Editing a minibinder against a Citrobacter GGDEF domain-containing protein

The starting design was an 82-residue minibinder against a GGDEF domain-containing protein from Citrobacter. All structures and binding effects described here came from computation rather than measurement.

Target: MRDALTKIYNRKLFYKTLNSAMLRGNVCVLMLDIDKFKRINDTYGHQEGDKVIVSIVYIINKSIRDSDVFARVGGEEFGILLKCNDKQEAMVVAERIRQNVEKLTLPPNVFGIKEQMTISIGVYFSSPKDESGDKVVSYADAALYAAKNAGRNKVMYYCGPHELTCPCVQP

Starting design: QRRRRRRRRQVREALESLDRLVREYQRNGDADDEEFREFIEFAAEILRDAARRGDRGSRRSLQIALSLIMKFFESFVDSRRQ

The predicted pose of the binder on its target:
């Protein structure tokens, strides 16, 4: 149940692990997309696109703990389950991931792609009232969609249906 | 102690796999290839970085590092067949 290219969890194992973790307490879910990845495949071909994916997976893995869950849930889409105490910690980790991907540099002779690679991230910290992993992911996806529409290369937090106040302060 | 021995074995196996790829390329290519030398230095750095992680999940880090190295090596070899 691992992704063939990256060796991280696949979509099925991600959801299985998420649902199991929700039985034990709150879960922090990150949903991530590589910005403008279709352009990379269109410009450089699928082999170069695969190099981008494995490179970004490497950088993300360095930005999280081995105990965190890391999965490829789509072609250019990833999911992470963080062990964290609150949404502020989750946002710090998500921003660290975004920054580390943005700073990615590889030797020109090894990495032929000239475009700066970035990712967009949606964050949701679950509530004890959340009943399904599908809904929890849909909330993180809504934040991810907002990050993409706000200009990409951003982290956004979903202030879910159970939160009376949103601690996310817009700049 | 057991986790340390397991991590060292995993690092050794990864380095042996890289060493086999290097020897295969050298048998068919130019030993003075500067681009190949740069690739080997890059690969070694990636593996050393992955080995420095001390968590129980170091297997994931090594597998990701190997996936990166193998994908880039395949690309490097394919570019030279033209």
């Amino acid at each position: 149940m691992r992704d063939a290219l990256t060796k991280i969890y696949n979509r099925k194992l991600f959801y299985k692990t998420l649902n199991s973790a929700m039985l034990r307490g709150n879960v922090c879910v990150l949903m991530l997309d590589i910005d403008k990845f279709k352009r990379i495949n269109d410009t450089y071909g699928h082999q170069e696109g695969d190099k981008v994916i494995v490179s970004i997976v490497y950088i993300i893995n360095k930005s999280i703990r081995d105990s965190d869950v890391f999965a490829r849930v789509g072609g250019e889409e990833f999911g992470i389950l963080l062990k964290c105490n609150d949404k502020q910690e989750a946002m710090v980790v998500a921003e660290r991931i975004r920054q580390n991907v943005e700073k990615l540099t590889l030797p020109p002779n090894v990495f032929g792609i000239k475009e700066q690679m970035t990712i967009s991230i949606g964050v949701y910290f679950s509530s004890p009232k959340d009943e399904s992993g599908d809904k929890v992911v849909s909330y993180a996806d809504a934040a991810l969609y907002a990050a993409k529409n706000a200009g990409r290369n951003k982290v956004m937090y979903y202030c879910g249906p159970h939160e009376l106040t949103c601690p996310c302060v817009q700049p | 102690q057991r986790r340390r021995r397991r991590r060292r074995r995993q690092v050794r196996e990864a380095l042996e796999s890289l060493d086999r790829l290097v020897r295969e390329y050298q048998r068919n290519g130019d030993a003075d290839d500067e681009e190949f030398r740069e690739f080997i230095e890059f690969a070694a750095e990636i593996l050393r970085d992955a080995a420095r992680r001390g968590d129980r999940g170091s297997r994931r880090s090594l597998q990701i590092a190997l996936s990166l190295i193998m994908k880039f090596f395949e690309s490097f070899v394919d570019s030279r067949r033209q």

The binder lay against the target with its second and third helices. Binder I64, L68 and F72 ran along a target helix bearing V54, V57 and Y58, while binder F42 and F72 reached the target loop from L106 to F111. Polar contacts flanked this strip, near target N61 to D68 at one end and Q47 to K51 at the other. Each new design was made from the best so far, called the working design, and compared with it. Edits always name binder residues.

The first design carried S67→N/K71→V. S67 had hydrogen-bonded to the backbone of target L5, and K71 had lain against target D50, K51 and V54, forming a salt bridge with D50. The prediction was essentially unchanged, and the edits were not kept. N67 preserved the hydrogen bond and added target K7, while V71 touched target K51 and V54. The salt bridge appeared dispensable, unless the asparagine made up for it.

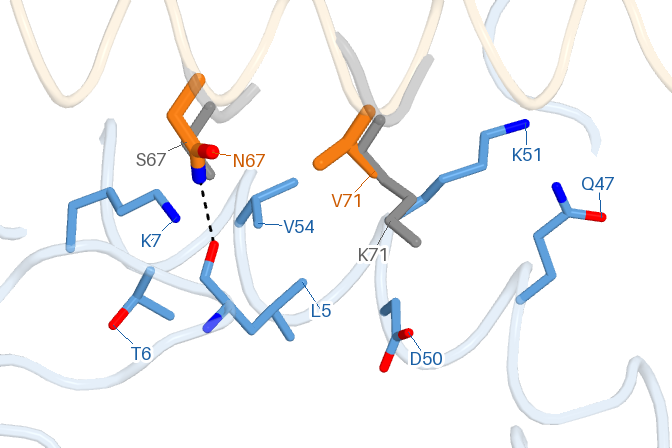
K71→V and S67→N near target L5, K7, D50, K51 and V54, with old side chains gray, new ones orange and target residues blue. Throughout, dashed lines are the polar contacts of just the one model drawn; the discussion ignores those that don't recur across predictions.

S67→W/F72→L replaced the same serine and a phenylalanine that had touched target K51, V54, L106, V110 and F111. This design scored far below the working design. W67 rested on target K7 without the hydrogen bond, and L72 retained only target K51 and F111. Binder Q63 and K71 lost packing too. Leucine may have underfilled the space between the target's helix and loop, or tryptophan may have displaced its neighbors.

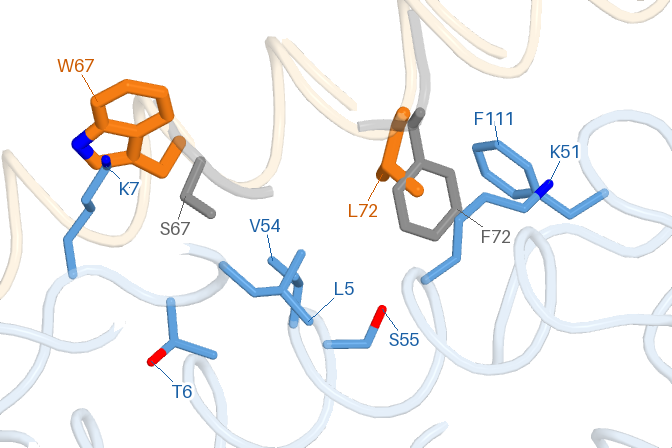
F72→L and S67→W beside target L5, K7, K51, V54 and F111.

In F39→H/R53→L, the old phenylalanine had grazed target V110, and the arginine had hydrogen-bonded to the backbone of target N61 and I64. The pair was predicted to be tolerated, with no gain, and was set aside. H39 settled against target V110, L53 only brushed target K62, and binder S67 and S75 lost their hydrogen bonds. These peripheral polar contacts seemed to contribute little.

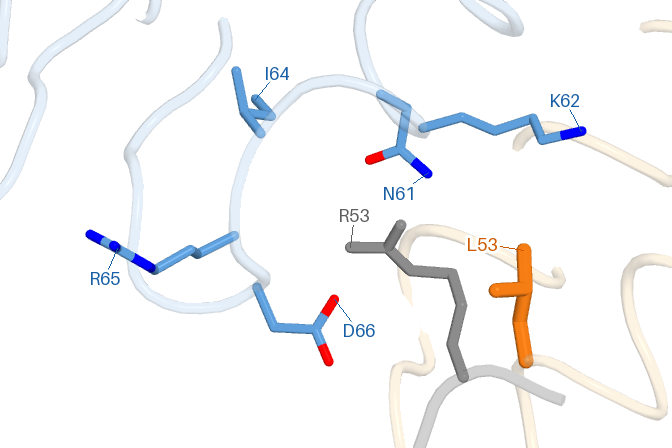
R53→L near target N61, K62 and I64.

Next came R60→W/S67→V. R60 had leaned on target I8 and hydrogen-bonded to target N61 and the backbone of R65 and D68, while S67 had bonded to target L5. The design came out far behind in the prediction. W60 touched target R2 instead, and V67 met target V54. Arginine can donate hydrogen bonds to several backbone oxygens at once, which tryptophan cannot, so that loss was a plausible cause, though the serine's bond went as well.

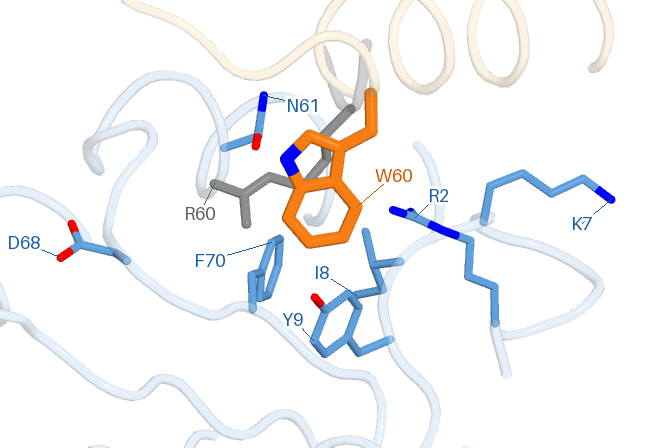
R60→W among target R2, I8, N61 and D68.

I64→Y/F72→M changed the isoleucine nestled among target I8, V57, Y58 and N61, along with the phenylalanine spanning the target's helix and loop. The prediction was that this would be very damaging. No reliable bound arrangement emerged, leaving no new contacts to read. Tyrosine may have been too bulky for the isoleucine's niche, and flexible methionine may have been a poor substitute for a flat ring.

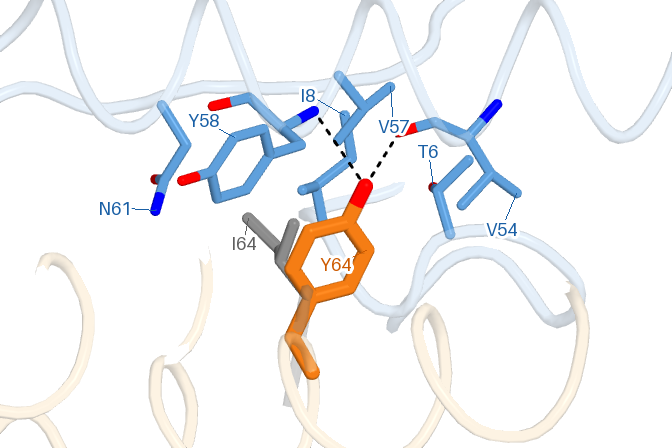
I64→Y with target I8, V57, Y58 and N61.

R60→K/S75→Y altered the arginine bonded to target N61, R65 and D68, and a serine that had hydrogen-bonded to target K51. The result scored far below the working design. K60 made only glancing contacts, although Y75 lay against target Q47, E48 and K51 and hydrogen-bonded to E48. Lysine kept the positive charge, which suggested that arginine's reach and forked tip mattered, but a cost from the tyrosine could not be excluded.

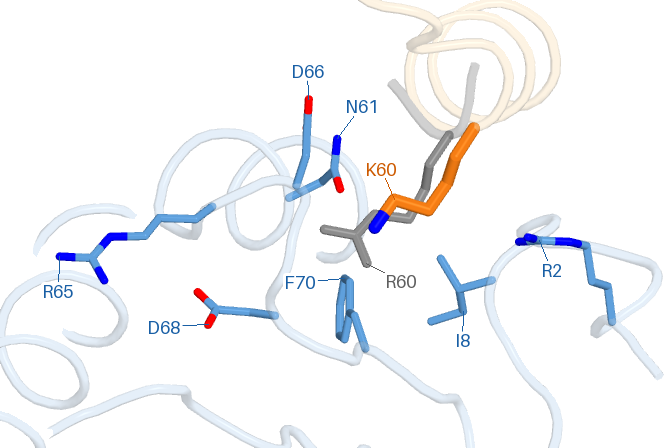
R60→K near target N61, R65, D66 and D68.

S67→Y/L68→F put rings in place of the serine bonded to target L5 and the leucine resting on target V54, S55 and Y58. It fell behind in the prediction. F68 kept the leucine's partners, while Y67 traded the hydrogen bond for contact with target K7. Binder Q63 lost target K7, and binder K71 lost target D50. The adjacent rings may have crowded the helix out of its seat.

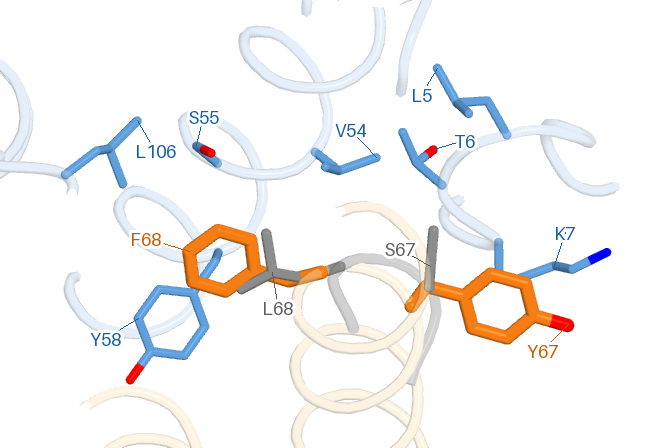
L68→F and S67→Y beside target L5, K7, V54, S55 and Y58.

With I46→L/R60→F, the residues replaced were an isoleucine against target Y58 and, again, the arginine bonded to target N61, R65 and D68. A large drop in the prediction followed, and the complex could not be modelled with confidence. Phenylalanine has no side-chain hydrogen-bond donor, so position 60 was the likelier culprit, though the leucine was not tested alone.

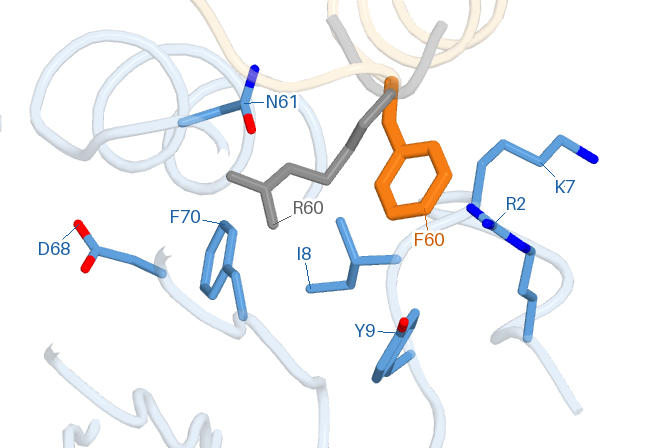
R60→F among target R2, I8, N61 and D68.

K71→H/F72→E removed the lysine paired with target D50 and the ring touching target V54, L106, V110 and F111. This scored below the working design. H71 touched only target L5, while E72 formed a salt bridge with target K51 and kept V110. The new charge pair apparently did not repay the hydrophobic packing lost at both positions.

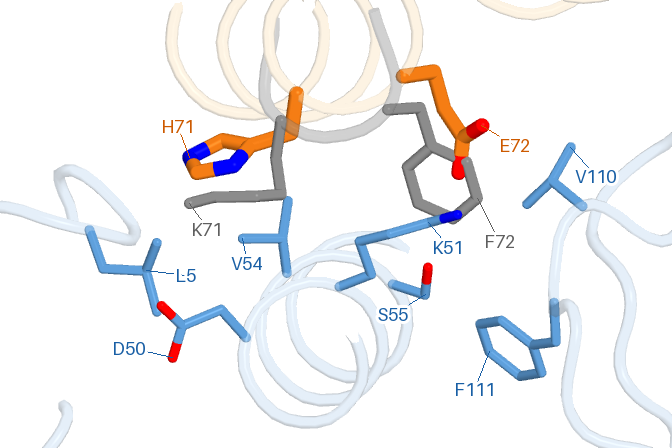
F72→E and K71→H near target L5, D50, K51, V54 and V110.

The next design was S58→M/K71→V. S58 had hydrogen-bonded through its backbone to target D66, and K71 had contacted target D50, K51 and V54. It came out ahead in the prediction and became the working design. V71 kept those partners without the salt bridge, binder S75 gained target Q47, and M58 had no persistent target contact. Valine may have suited target V54 while removing a positive charge beside target K51. However, it had brought no gain alongside N67, so the methionine may have helped in a way the contacts did not show.

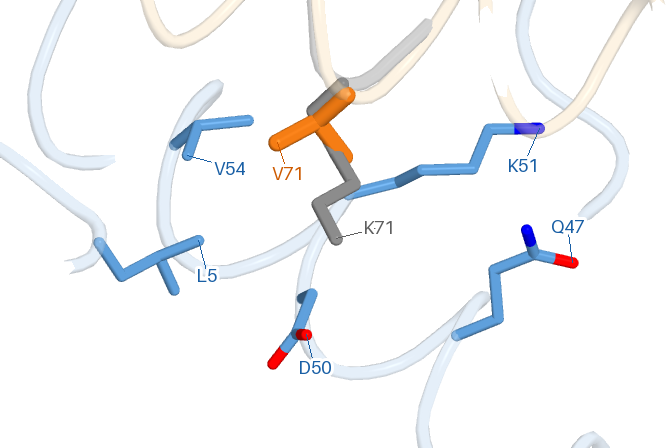
K71→V against target D50, K51 and V54.

F42→M/M70→R followed. F42 had rested on target L106 and P107, whereas M70 had made no lasting contact. The pair was predicted to be advantageous and was carried forward as the working design. M42 reached target P108 and F111, R70 merely skimmed target K7, and binder D49 lost its hydrogen bond to target Y58. Binder F39, I46 and L68 now also met target F111. A flexible methionine may have let that loop nestle closer, although the arginine's share was unknown.

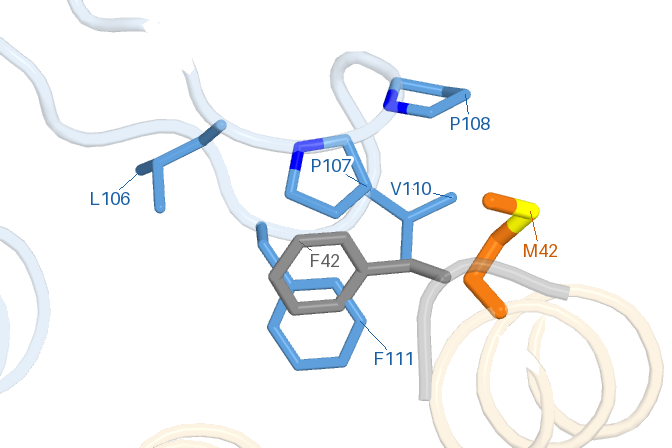
F42→M beside target L106, P107, P108 and F111.

M58→S/I64→V restored the original serine at a position lacking steady contact and shortened the isoleucine among target I8, V57, Y58 and N61. The design landed far behind in the prediction. S58 hydrogen-bonded to target D66, but V64 no longer reached target I8, and binder F39 and M42 lost target F111. Valine may have left a gap, or the reversion may have shifted how the binder sat.

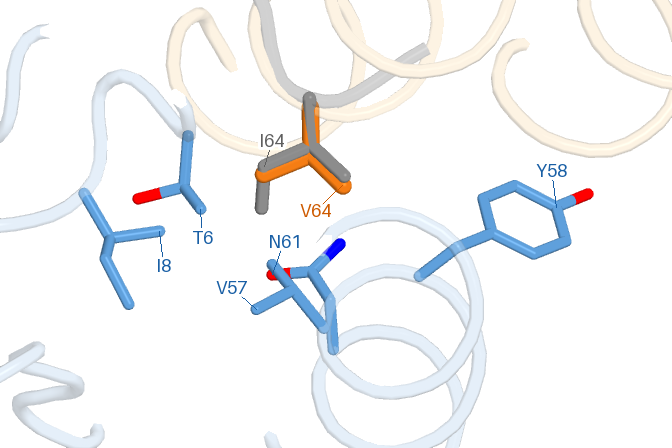
I64→V with target I8, V57, Y58 and N61.

In A65→P/S67→N, the alanine had held no regular contact, and the serine by now only brushed target L5, T6, K7 and V54. These edits were predicted to be severely damaging. P65 touched target Y58 and N67 bonded to the backbone of target L5, but binder F39 and M42 again lost target F111. Proline lacks the backbone hydrogen that a helix needs and probably distorted the third helix.

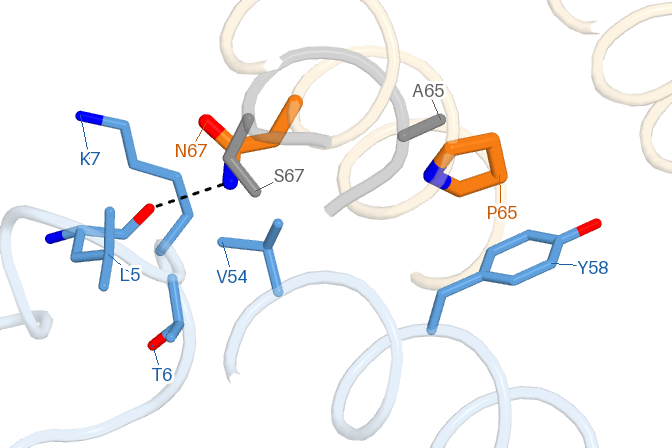
S67→N and A65→P near target L5, K7 and Y58.

S61→L/F72→W replaced a serine hydrogen-bonded to target N61 and the phenylalanine now seated among target K51, V54, F111 and G112. It scored far below the working design, with no dependable placement on the target. Leucine could not supply the serine's hydrogen bond, and tryptophan may have overfilled the phenylalanine's site. Either could have been responsible.

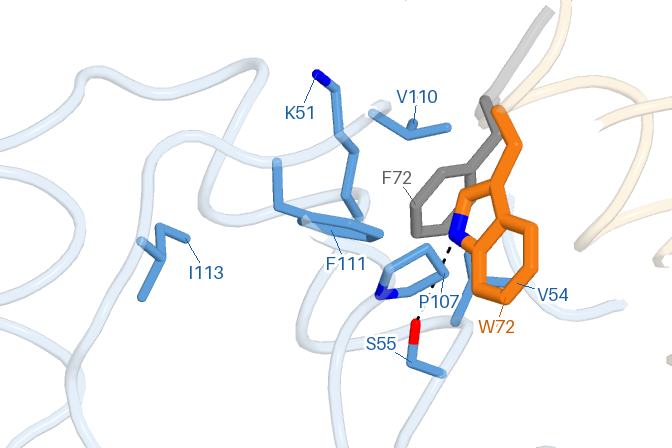
F72→W among target K51, V54, V110 and F111.

M58→S/S79→K changed two residues that had no consistent contact with the target. The prediction put it far behind. S58 bonded to target D66, K79 grazed target V110 and binder F72 gained V110, but binder F39 and M42 lost their hold on the target loop at V110 and F111. Both designs that restored S58 had dropped sharply, hinting that M58 helped indirectly, perhaps by steadying the start of the third helix.

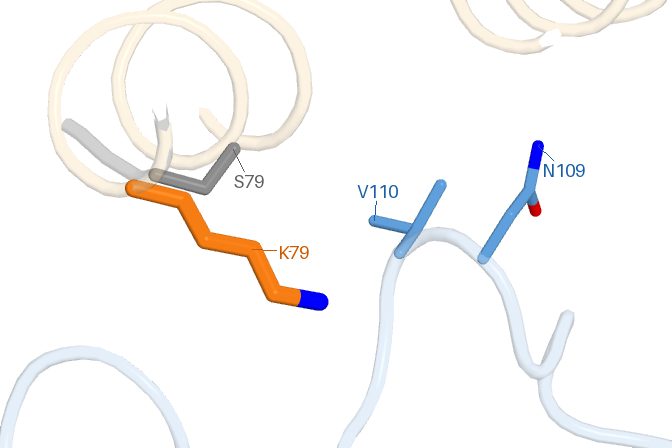
S79→K near target N109 and V110.

I46→V/S67→N trimmed an isoleucine touching target Y58, P107 and F111 and replaced the serine lying loosely by target L5 and K7. This came out behind in the prediction. V46 kept only target Y58, and binder F39 and M42 lost target F111, while N67 bonded to the backbone of target L5. Since N67 had appeared earlier in a tolerated pair, thinner packing around target F111 was the likelier explanation.

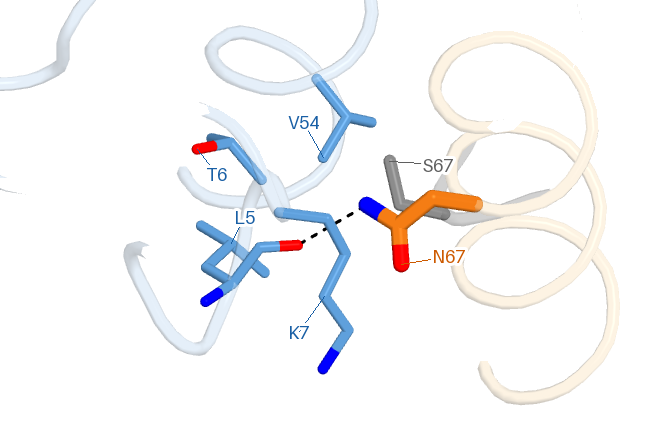
S67→N beside target L5, T6 and K7.

F39→W/L68→F enlarged the phenylalanine on target V110 and F111 and the leucine on target V54, S55, Y58 and F111. The predicted damage was large. W39 made no stable contact, and F68 retained only target V54 and S55. The larger side chains touched less of the target, suggesting that the extra bulk did not fit around target F111.

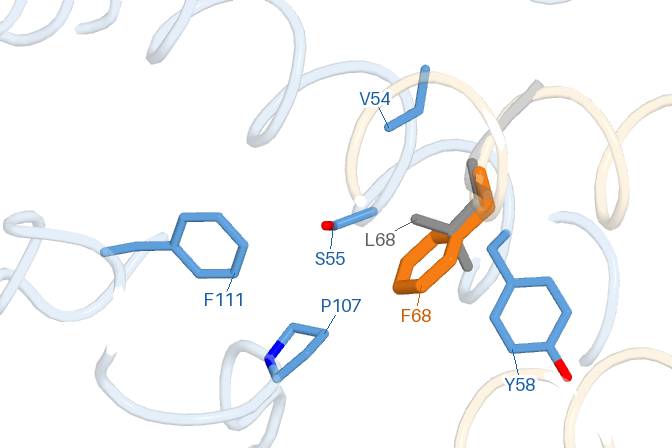
L68→F with target V54, S55, Y58 and F111.

L68→G/E74→D removed that leucine's side chain from target V54, S55, Y58 and F111 and shortened a glutamate that had scarcely reached target Q47. The design scored level with the working design and was not adopted. G68 only brushed target V54, D74 remained marginal, and binder D49 regained its hydrogen bond to target Y58. The contacts did not explain why losing so much packing cost so little.

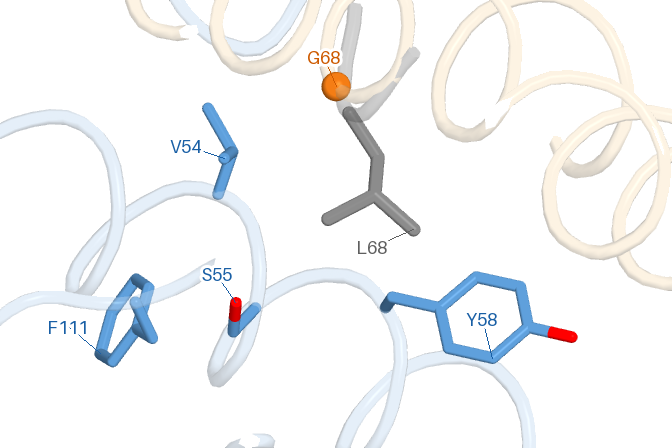
L68→G near target V54, S55, Y58 and F111.

The best design overall carried F42→M/S58→M/M70→R/K71→V. It scored far above the starting design, and its interface was modelled with confidence.

Final design: QRRRRRRRRQVREALESLDRLVREYQRNGDADDEEFREFIEMAAEILRDAARRGDRGMRRSLQIALSLIRVFFESFVDSRRQ

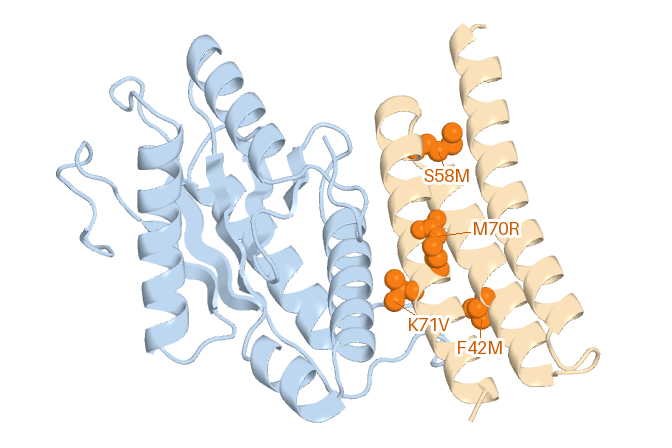
The whole final complex, with the target pale blue, the binder pale orange and side chains that differ from the start as orange spheres.

Taken together, the predictions favored a closely fitted hydrophobic face with a polar anchor at one end, though paired edits left each position's share uncertain. The anchor was binder R60, bonding to target N61 and the backbone of R65 and D68, with binder S61 also bonding to target N61. The face favored binder I64 against target I8, V57 and Y58, and binder F72 between target V54 and F111. Every design that replaced R60, I64 or F72 fell behind. Binder F39, M42 and I46 gathered around target F111, compact V71 sufficed by target V54, and M58 seemed useful without a steady contact.

The predictions argued against large rings at binder positions 67 and 68, tryptophan at 39, shortening I46, and proline within the third helix. Position 68 appeared to accept less bulk more readily than more, and the polar contacts of binder R53 and K71 appeared expendable. Added hydrogen bonds or salt bridges did not rescue designs that lost the arginine anchor or the packing around target F111.